# Nanobody mutations against a DUF3553 domain-containing protein

The target is a DUF3553 domain-containing protein from a Chloroflexota bacterium.

Target sequence: MTKYIWRVKTRLPERYLTPCKVLARGKMNTCLVEFEDGYQVTTSRNYVMKWETMQRKLAKRSLKKSDISKNSNA

Starting nanobody, numbered sequentially along the chain: QVQLVESGGGSVQAGGSLRLSCAASGQTFNILSAGWFRQAPGKEREGVAALSGSGTDTYYADSVKGRFTVSLDNAKNTVYLQMNSLKPEDTALYYCAALIRILTPGKLTPPRYYWGQGTQVTVSA

Here is the predicted structure of the unmutated complex.
Amino acid sequence: MTKYIWRVKTRLPERYLTPCKVLARGKMNTCLVEFEDGYQVTTSRNYVMKWETMQRKLAKRSLKKSDISKNSNA
Amino acid sequence: QVQLVESGGGSVQAGGSLRLSCAASGQTFNILSAGWFRQAPGKEREGVAALSGSGTDTYYADSVKGRFTVSLDNAKNTVYLQMNSLKPEDTALYYCAALIRILTPGKLTPPRYYWGQGTQVTVSA
């Protein structure tokens, strides 16, 4: 299962915030990433972050004006 | 469209238990991750617990580890938070949040976060 999150919108934007795992780490800050549907990509380690780190970031984000009363976010 | 509705909040004495539910409904969708946040008066919102859509990865805040359990029933599209051994400091407005992908034939749409309105939990000494 995944311990990482795809953290960027600039590459593979359809996968932004989706869970993934790091299968291998390469040279020059690269890694092989696999998503839950089996899709794999070799990418920068900067494009993923640990699941727990993302949860802490979400917990510390200020509420947007509509977060409490609305049901959508990007 | 997707709507999240929390339930199960209420008042309980310290040491008691409550189970919160968060039902997702709407268009056809996948839940990619889900979690619970809380905000007590005078405090910032904090993350409480979260899990991946498959349920194999979980996160718990240190203050709730061993006492709270998050789970997901994919058949009912409902996220649960079982809260045991409740303490007065657990008193807060609890929100569910879920990362949801709307399923559109022929298109892989970006997922989005959805938030519920919150349900109050009050724990008295």

Every structure and effect described here is computed, and none comes from a binding measurement.

## S54->T

The first candidate adds a methyl group to the nanobody's S54, in CDR2. The starting design has no reliable placement on the target, so the serine has no known partners. Predicted binding is essentially unchanged. The threonine version is just as hard to place, and the starting sequence remains the working design.

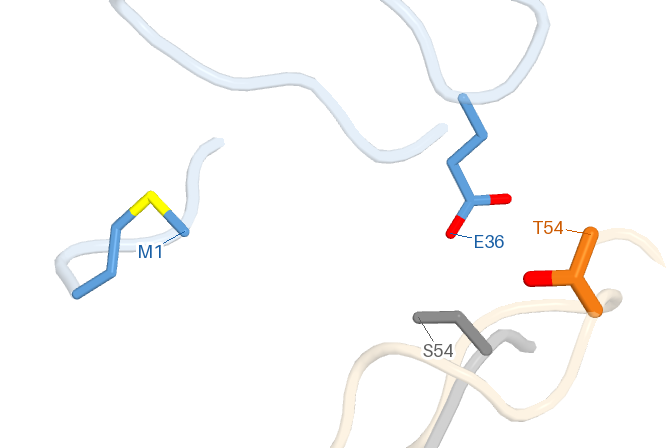
S54->T near target M1 and E36, with the old side chain in gray, the new one in orange and target residues in blue. In every panel, a dashed line is a polar contact in that particular model; some don't hold up in repeat predictions, and the text doesn't count them.

## S54->Y

The same serine, with its contacts unknown, becomes a large aromatic residue. This candidate is predicted to bind about as well as the working design. Tyrosine offers much more surface for packing, but no trustworthy complex emerges, and S54 stays.

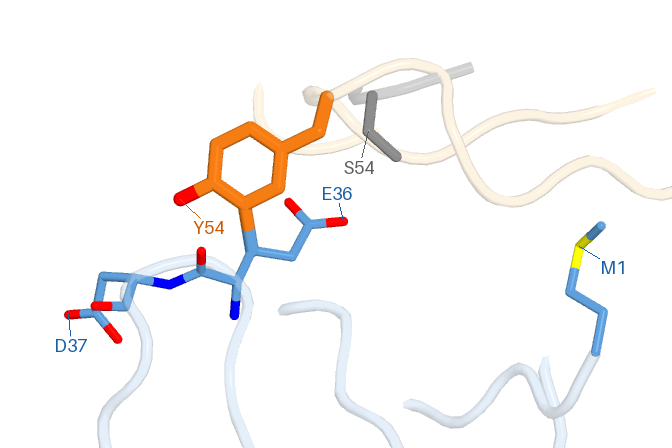
S54->Y with target residues M1, E36 and D37.

## Y59->S

This mutation removes the ring of Y59, a CDR2 residue that cannot yet be assigned a partner. It makes no real difference to predicted binding. The serine forms no consistent contact with the target, and the tyrosine is kept.

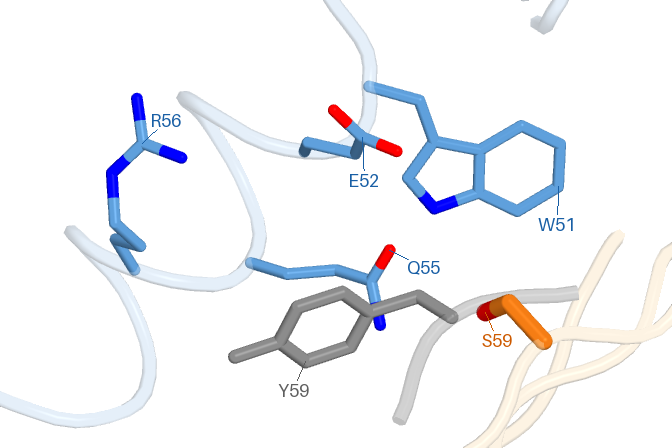
Y59->S alongside the target's W51, E52, Q55 and R56.

## L99->P

L99, near the start of CDR3 and also without identifiable contacts, is replaced by proline, which restricts the backbone. The prediction again comes out about level, so the mutation is dropped. With neither version docked convincingly, the tie says little about what this position needs.

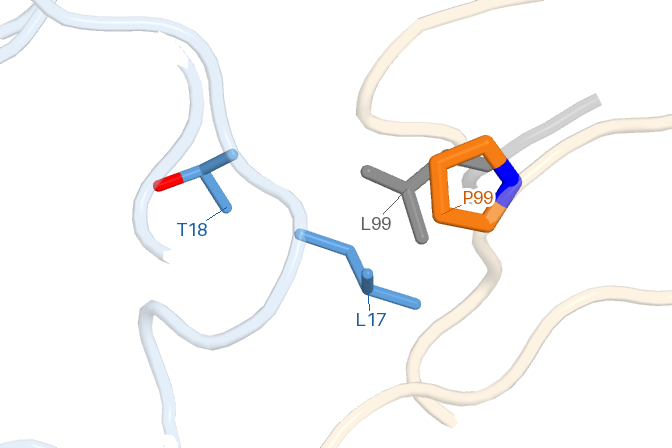
L99->P with target residues L17 and T18.

## D57->K

Here the charge of CDR2 residue D57, whose partners are unknown, goes from negative to positive. The candidate is predicted to bind worse and is set aside. Its placement is uncertain too, so no contact explains the loss.

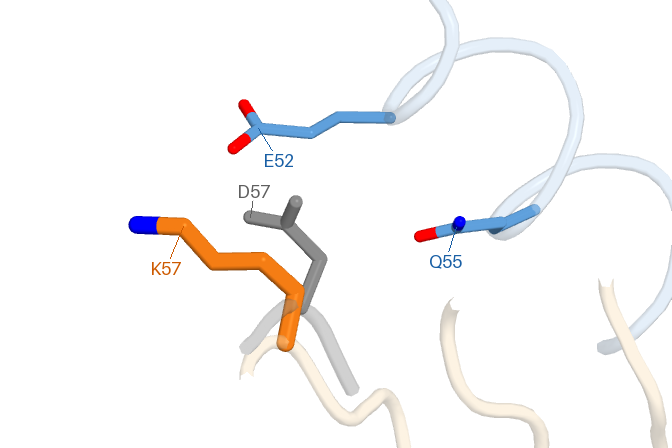
D57->K with target E52 and Q55, the old binder laid onto the new pose.

## D57->S

The same unplaced aspartate now becomes a small, neutral serine. This version is predicted to bind better, and it becomes the working design.

There is now a credible complex, in which S57 rests against target K3 and hydrogen-bonds to target E36. An aspartate there would probably be repelled by the glutamate, whereas a hydroxyl can donate a hydrogen bond to it. Since lysine did not help, small size seems to matter as well as losing the negative charge.

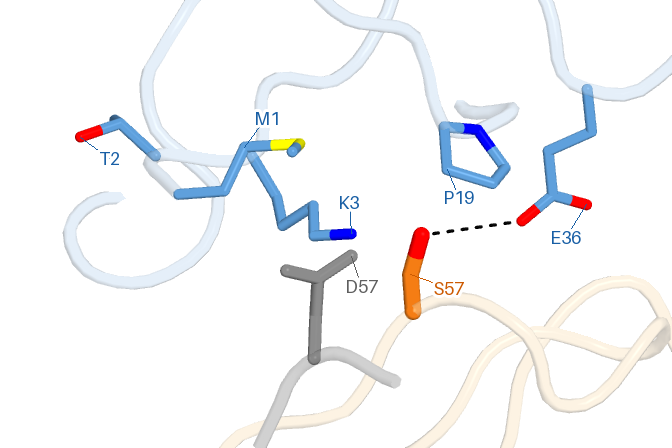
D57->S among target residues M1, T2, K3, P19 and E36.

## P111->D

P111 in CDR3 lies against the target's Y16, and this candidate swaps it for aspartate. Predicted binding is much worse, so the proline stays. The nanobody can no longer be placed reliably. Proline rings sit well on aromatic rings and also stiffen loops, and a charged aspartate probably gives up both benefits.

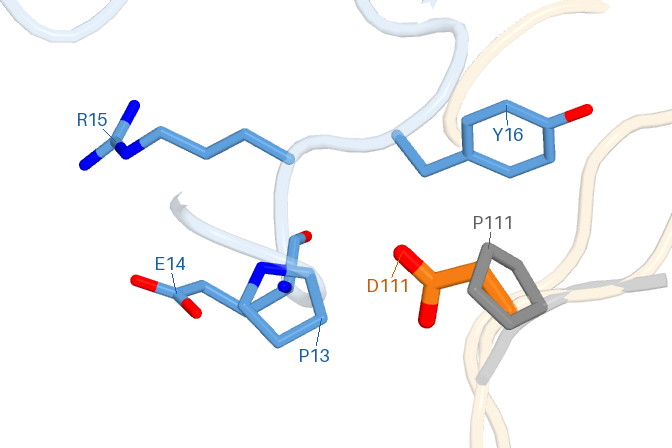
P111->D with the target's P13, E14, R15 and Y16.

## R112->G

The next CDR3 residue, R112, only grazes target S66. With glycine in its place, the nanobody is predicted to bind worse, and the mutation is discarded. The docking becomes uncertain, which such a faint contact hardly explains. Glycine may make the loop too flexible, or the arginine may help support its shape.

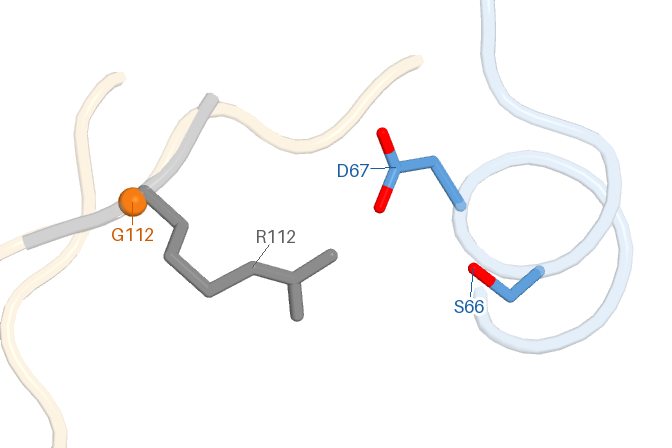
R112->G near target residues S66 and D67.

## S57->N

S57, which touches target K3 and hydrogen-bonds to target E36, is changed to asparagine. The result is predicted to bind worse than the working design, and the well-defined complex is lost. Asparagine can donate hydrogen bonds too, but its amide is bulkier than a hydroxyl. Together with the aspartate and lysine results, this suggests a tight spot suited to serine, which is retained.

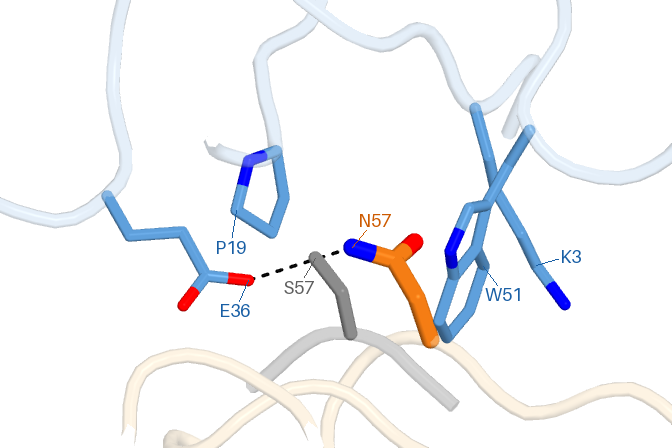
S57->N with the target's K3, P19, E36 and W51.

## Y113->M

Y113 in CDR3 leans on M54 and L58 of a target helix. Replacing it with methionine weakens predicted binding, so the working design is unchanged. No dependable pose remains. Methionine is hydrophobic, but its flexible chain probably covers this patch less well than a broad, rigid ring.

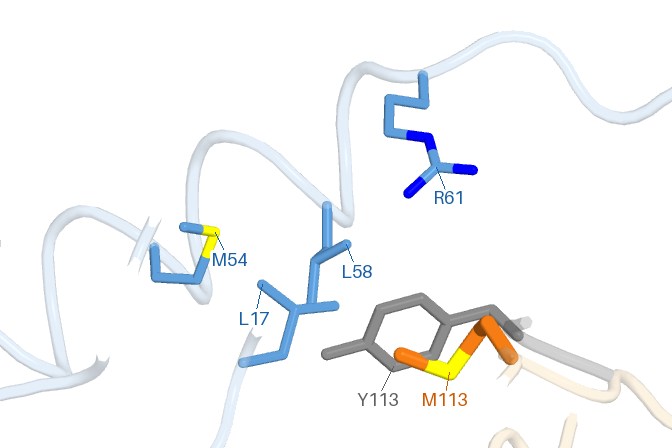
Y113->M with target residues L17, M54, L58 and R61.

## L51->F

The nanobody's L51, at the base of CDR2, makes only glancing contact with target W51. This candidate enlarges it to phenylalanine and is predicted to bind far worse. The complex loses its definition, and leucine is kept. This position usually faces into the nanobody's own fold, so a ring may distort CDR2 instead of reaching the tryptophan.

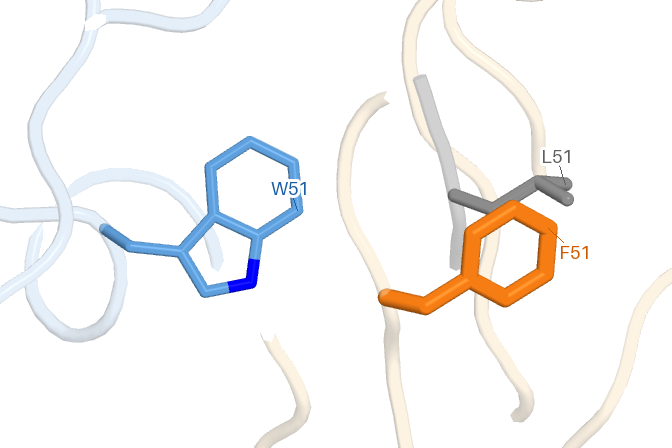
The nanobody's L51->F beside the target's W51.

## S33->L

S33 in CDR1 also just brushes target W51. With leucine here, the candidate is predicted to bind better, and the working design now carries D57->S/S33->L.

L33 nestles against both P19 and W51 of the target. These offer a largely nonpolar surface, and a branched hydrocarbon side chain probably fills space there that serine leaves open. The framework contacts shift as well: nanobody Q3 gains a hydrogen bond to the backbone of target K70, while nanobody Q117 loses contact with target I68.

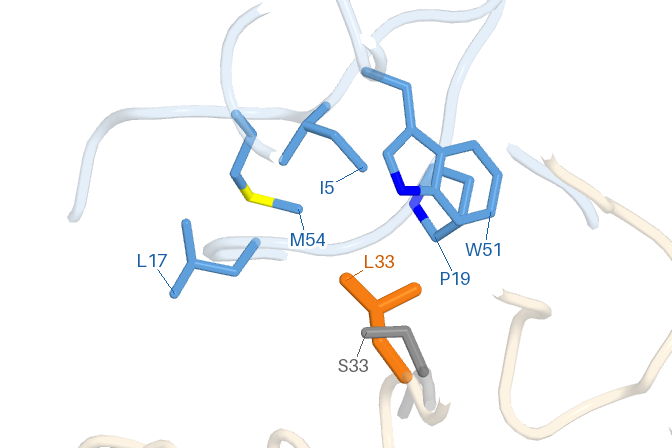
S33->L among target residues I5, L17, P19, W51 and M54.

## T56->R

T56 in CDR2 hydrogen-bonds to target E36, and this mutation makes it an arginine. Predicted binding improves, giving a working design of D57->S/S33->L/T56->R.

The nanobody's R56 lies along E36 and hydrogen-bonds to its backbone, while neighboring S57 adds a hydrogen bond from its own backbone to E36. The longer side chain seems to help seat the loop around this glutamate. A positive charge should also suit the acidic target pair E36 and D37, although the model shows no salt bridge.

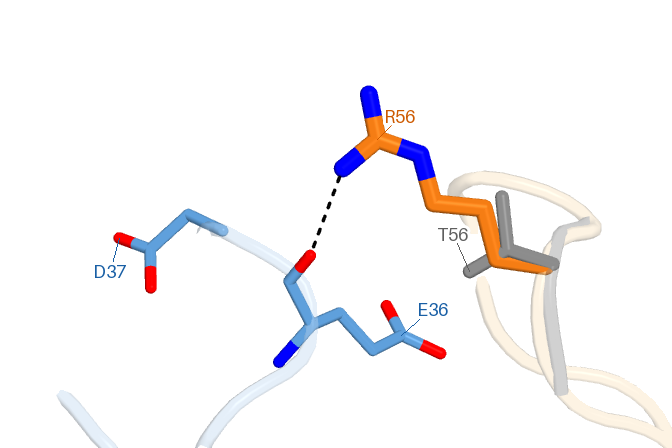
T56->R with the target's E36 and D37.

## L32->P

L32 in CDR1 has only marginal contact with target Y16. A proline in this position is predicted to bind much worse and is not carried forward.

P32 just reaches target T18, and the losses appear elsewhere. Nanobody L33 comes away from target P19, and nanobody R101 loses its hydrogen bond to the backbone of target E14. The leucine may help hold CDR1 and the adjacent CDR3 in shape, a job that proline does not reproduce.

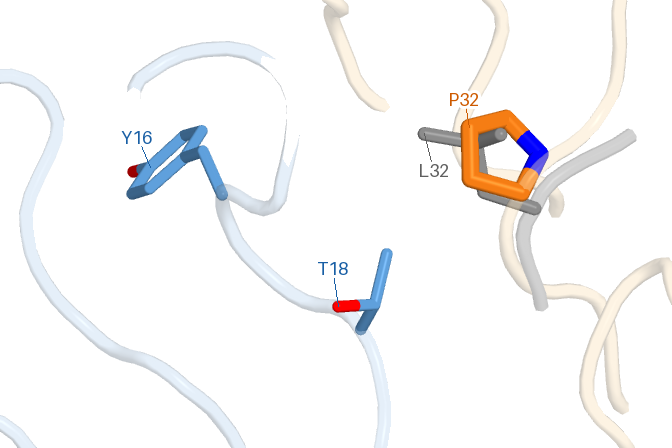
L32->P with target residues Y16 and T18.

## L51->Y

This candidate puts tyrosine in place of nanobody L51, which still only skims target W51. Predicted binding falls sharply, and the nanobody has no dependable placement. Both aromatic replacements thus fare badly, with or without a hydroxyl, which points to ring bulk or shape as the likely problem. L51 stays.

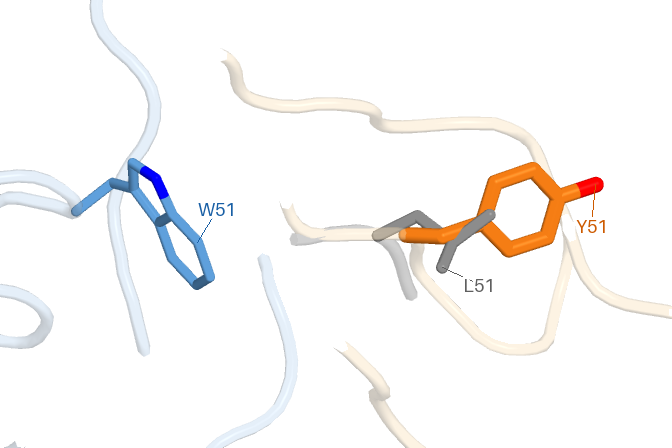
The nanobody's L51->Y next to target W51.

## T58->S

T58 in CDR2 uses its backbone to hydrogen-bond to target K3. Trimming it to serine leaves predicted binding about where it was. S58 has only light contact with target K3 and W51, and the hydrogen bond is no longer evident. Neither that bond nor the methyl group appears decisive, and the working design keeps threonine.

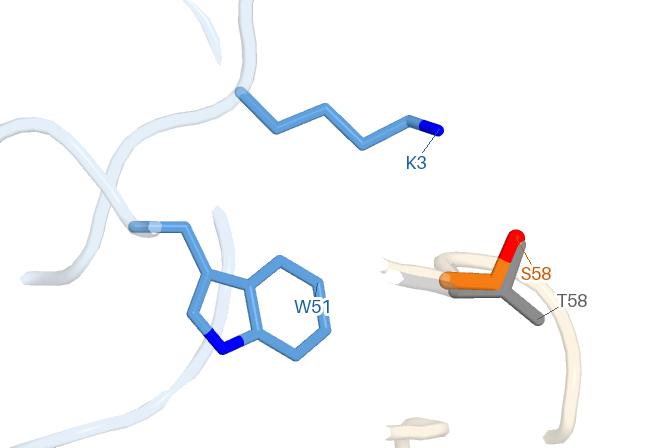
T58->S with the target's K3 and W51.

## Y59->P

In the working design, Y59 lies across W51, E52 and Q55 of the target helix. The proline candidate is predicted to bind far worse and is rejected.

Its pose is unreliable. Proline removes both the ring and a backbone NH, so it may disrupt the CDR2 strand as well as the packing. Serine made little difference here earlier, but that was in a design with no settled interface to lose. The two possible causes therefore cannot be separated.

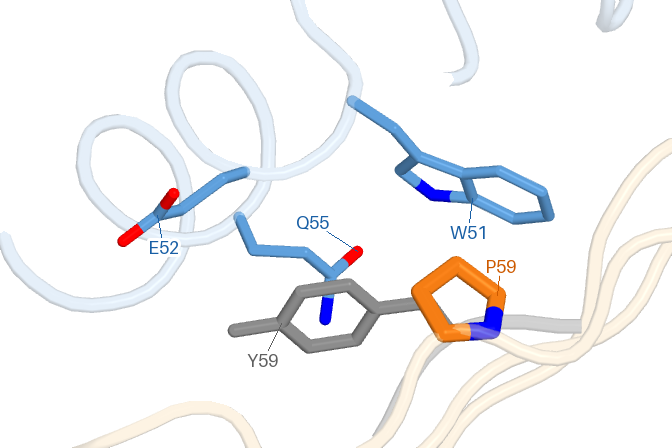
Y59->P with target W51, E52 and Q55, the variant laid onto the earlier design's pose.

## L32->F

L32, with its faint contact to target Y16, is now enlarged to phenylalanine. This candidate is predicted to bind much worse, so leucine remains.

F32 sits against target T18, while nanobody L33 picks up target I5 and nanobody Y113 picks up target M54. These added contacts do not explain the drop. Given the proline result, leucine's particular shape may be what keeps the loop well arranged.

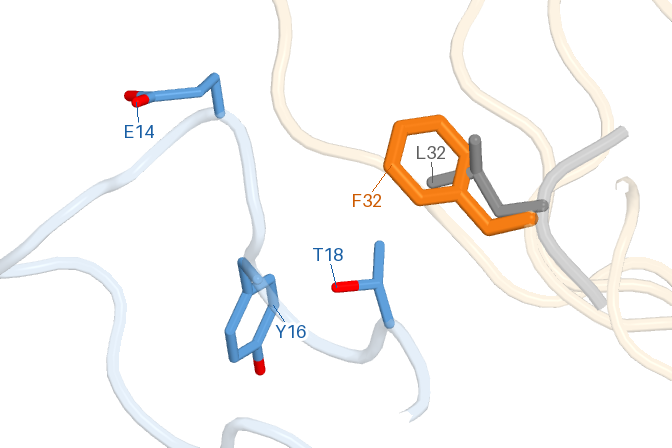
L32->F with target residues E14, Y16 and T18.

## I102->Q

I102 in CDR3 has no persistent contact with the target, and this mutation makes it a polar glutamine. The candidate is predicted to bind about equally well. Q102 finds no lasting partner either, consistent with a position outside the interface, and the mutation is not adopted.

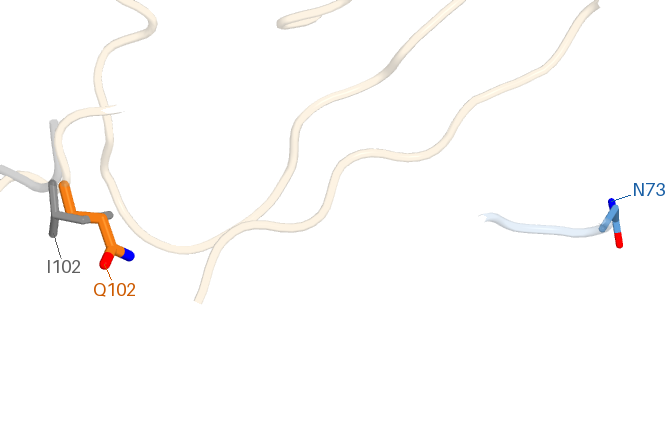
I102->Q with the target's N73.

## The final design

The best design overall is S33->L/T56->R/D57->S. It is predicted to bind far better than the starting nanobody, with moderate confidence in the modelled interface.

Final sequence: QVQLVESGGGSVQAGGSLRLSCAASGQTFNILLAGWFRQAPGKEREGVAALSGSGRSTYYADSVKGRFTVSLDNAKNTVYLQMNSLKPEDTALYYCAALIRILTPGKLTPPRYYWGQGTQVTVSA

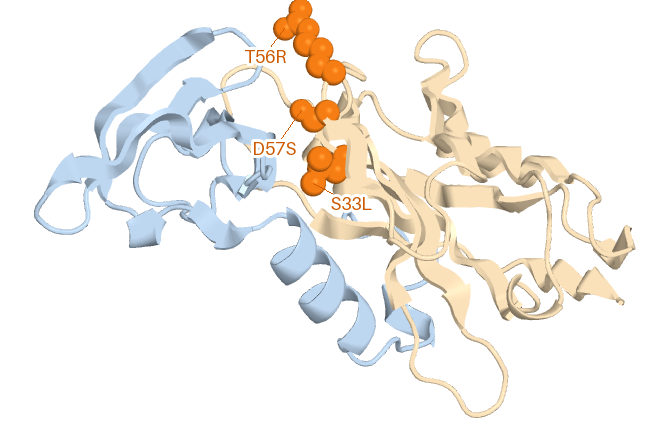
The whole final complex, with the target in pale blue, the nanobody in pale orange and side chains that differ from the start as orange spheres.

## What the predictions favor against this target

Around target E36, the predictions favor hydrogen-bond donors in CDR2. The nanobody's S52, S54, R56 and S57 all bond to this residue in the final model. Position 57 does best with a small serine, while position 56 benefits from a long arginine.

The target's P19 and W51 call for nonpolar packing, and leucine at nanobody position 33 suits them better than serine. Nanobody A50, S57 and Y59 also cover W51. In CDR3, the predictions favor keeping P111 against target Y16 and the aromatic Y113 against target L58.

Other contacts have not been tested by mutation in a settled complex. Nanobody L99 meets target L17, L108 covers target P13 and E14, and R101 bonds to the backbone of target E14. From the framework, F37 touches target L58 and A59, R45 and W115 meet target L63, Q117 touches target I68, and L4 and W115 hydrogen-bond to target S69.

On the nanobody, the changes to avoid are aromatic rings at 32 or 51, proline at 32 or 59, aspartate, lysine or asparagine at 57, aspartate at 111, glycine at 112 and methionine at 113. L32, L51 and R112 hardly contact the target, yet replacing them weakens predicted binding, so light contact does not mean a position is free to change. Serine at 58 and glutamine at 102 are tolerated but bring no predicted gain.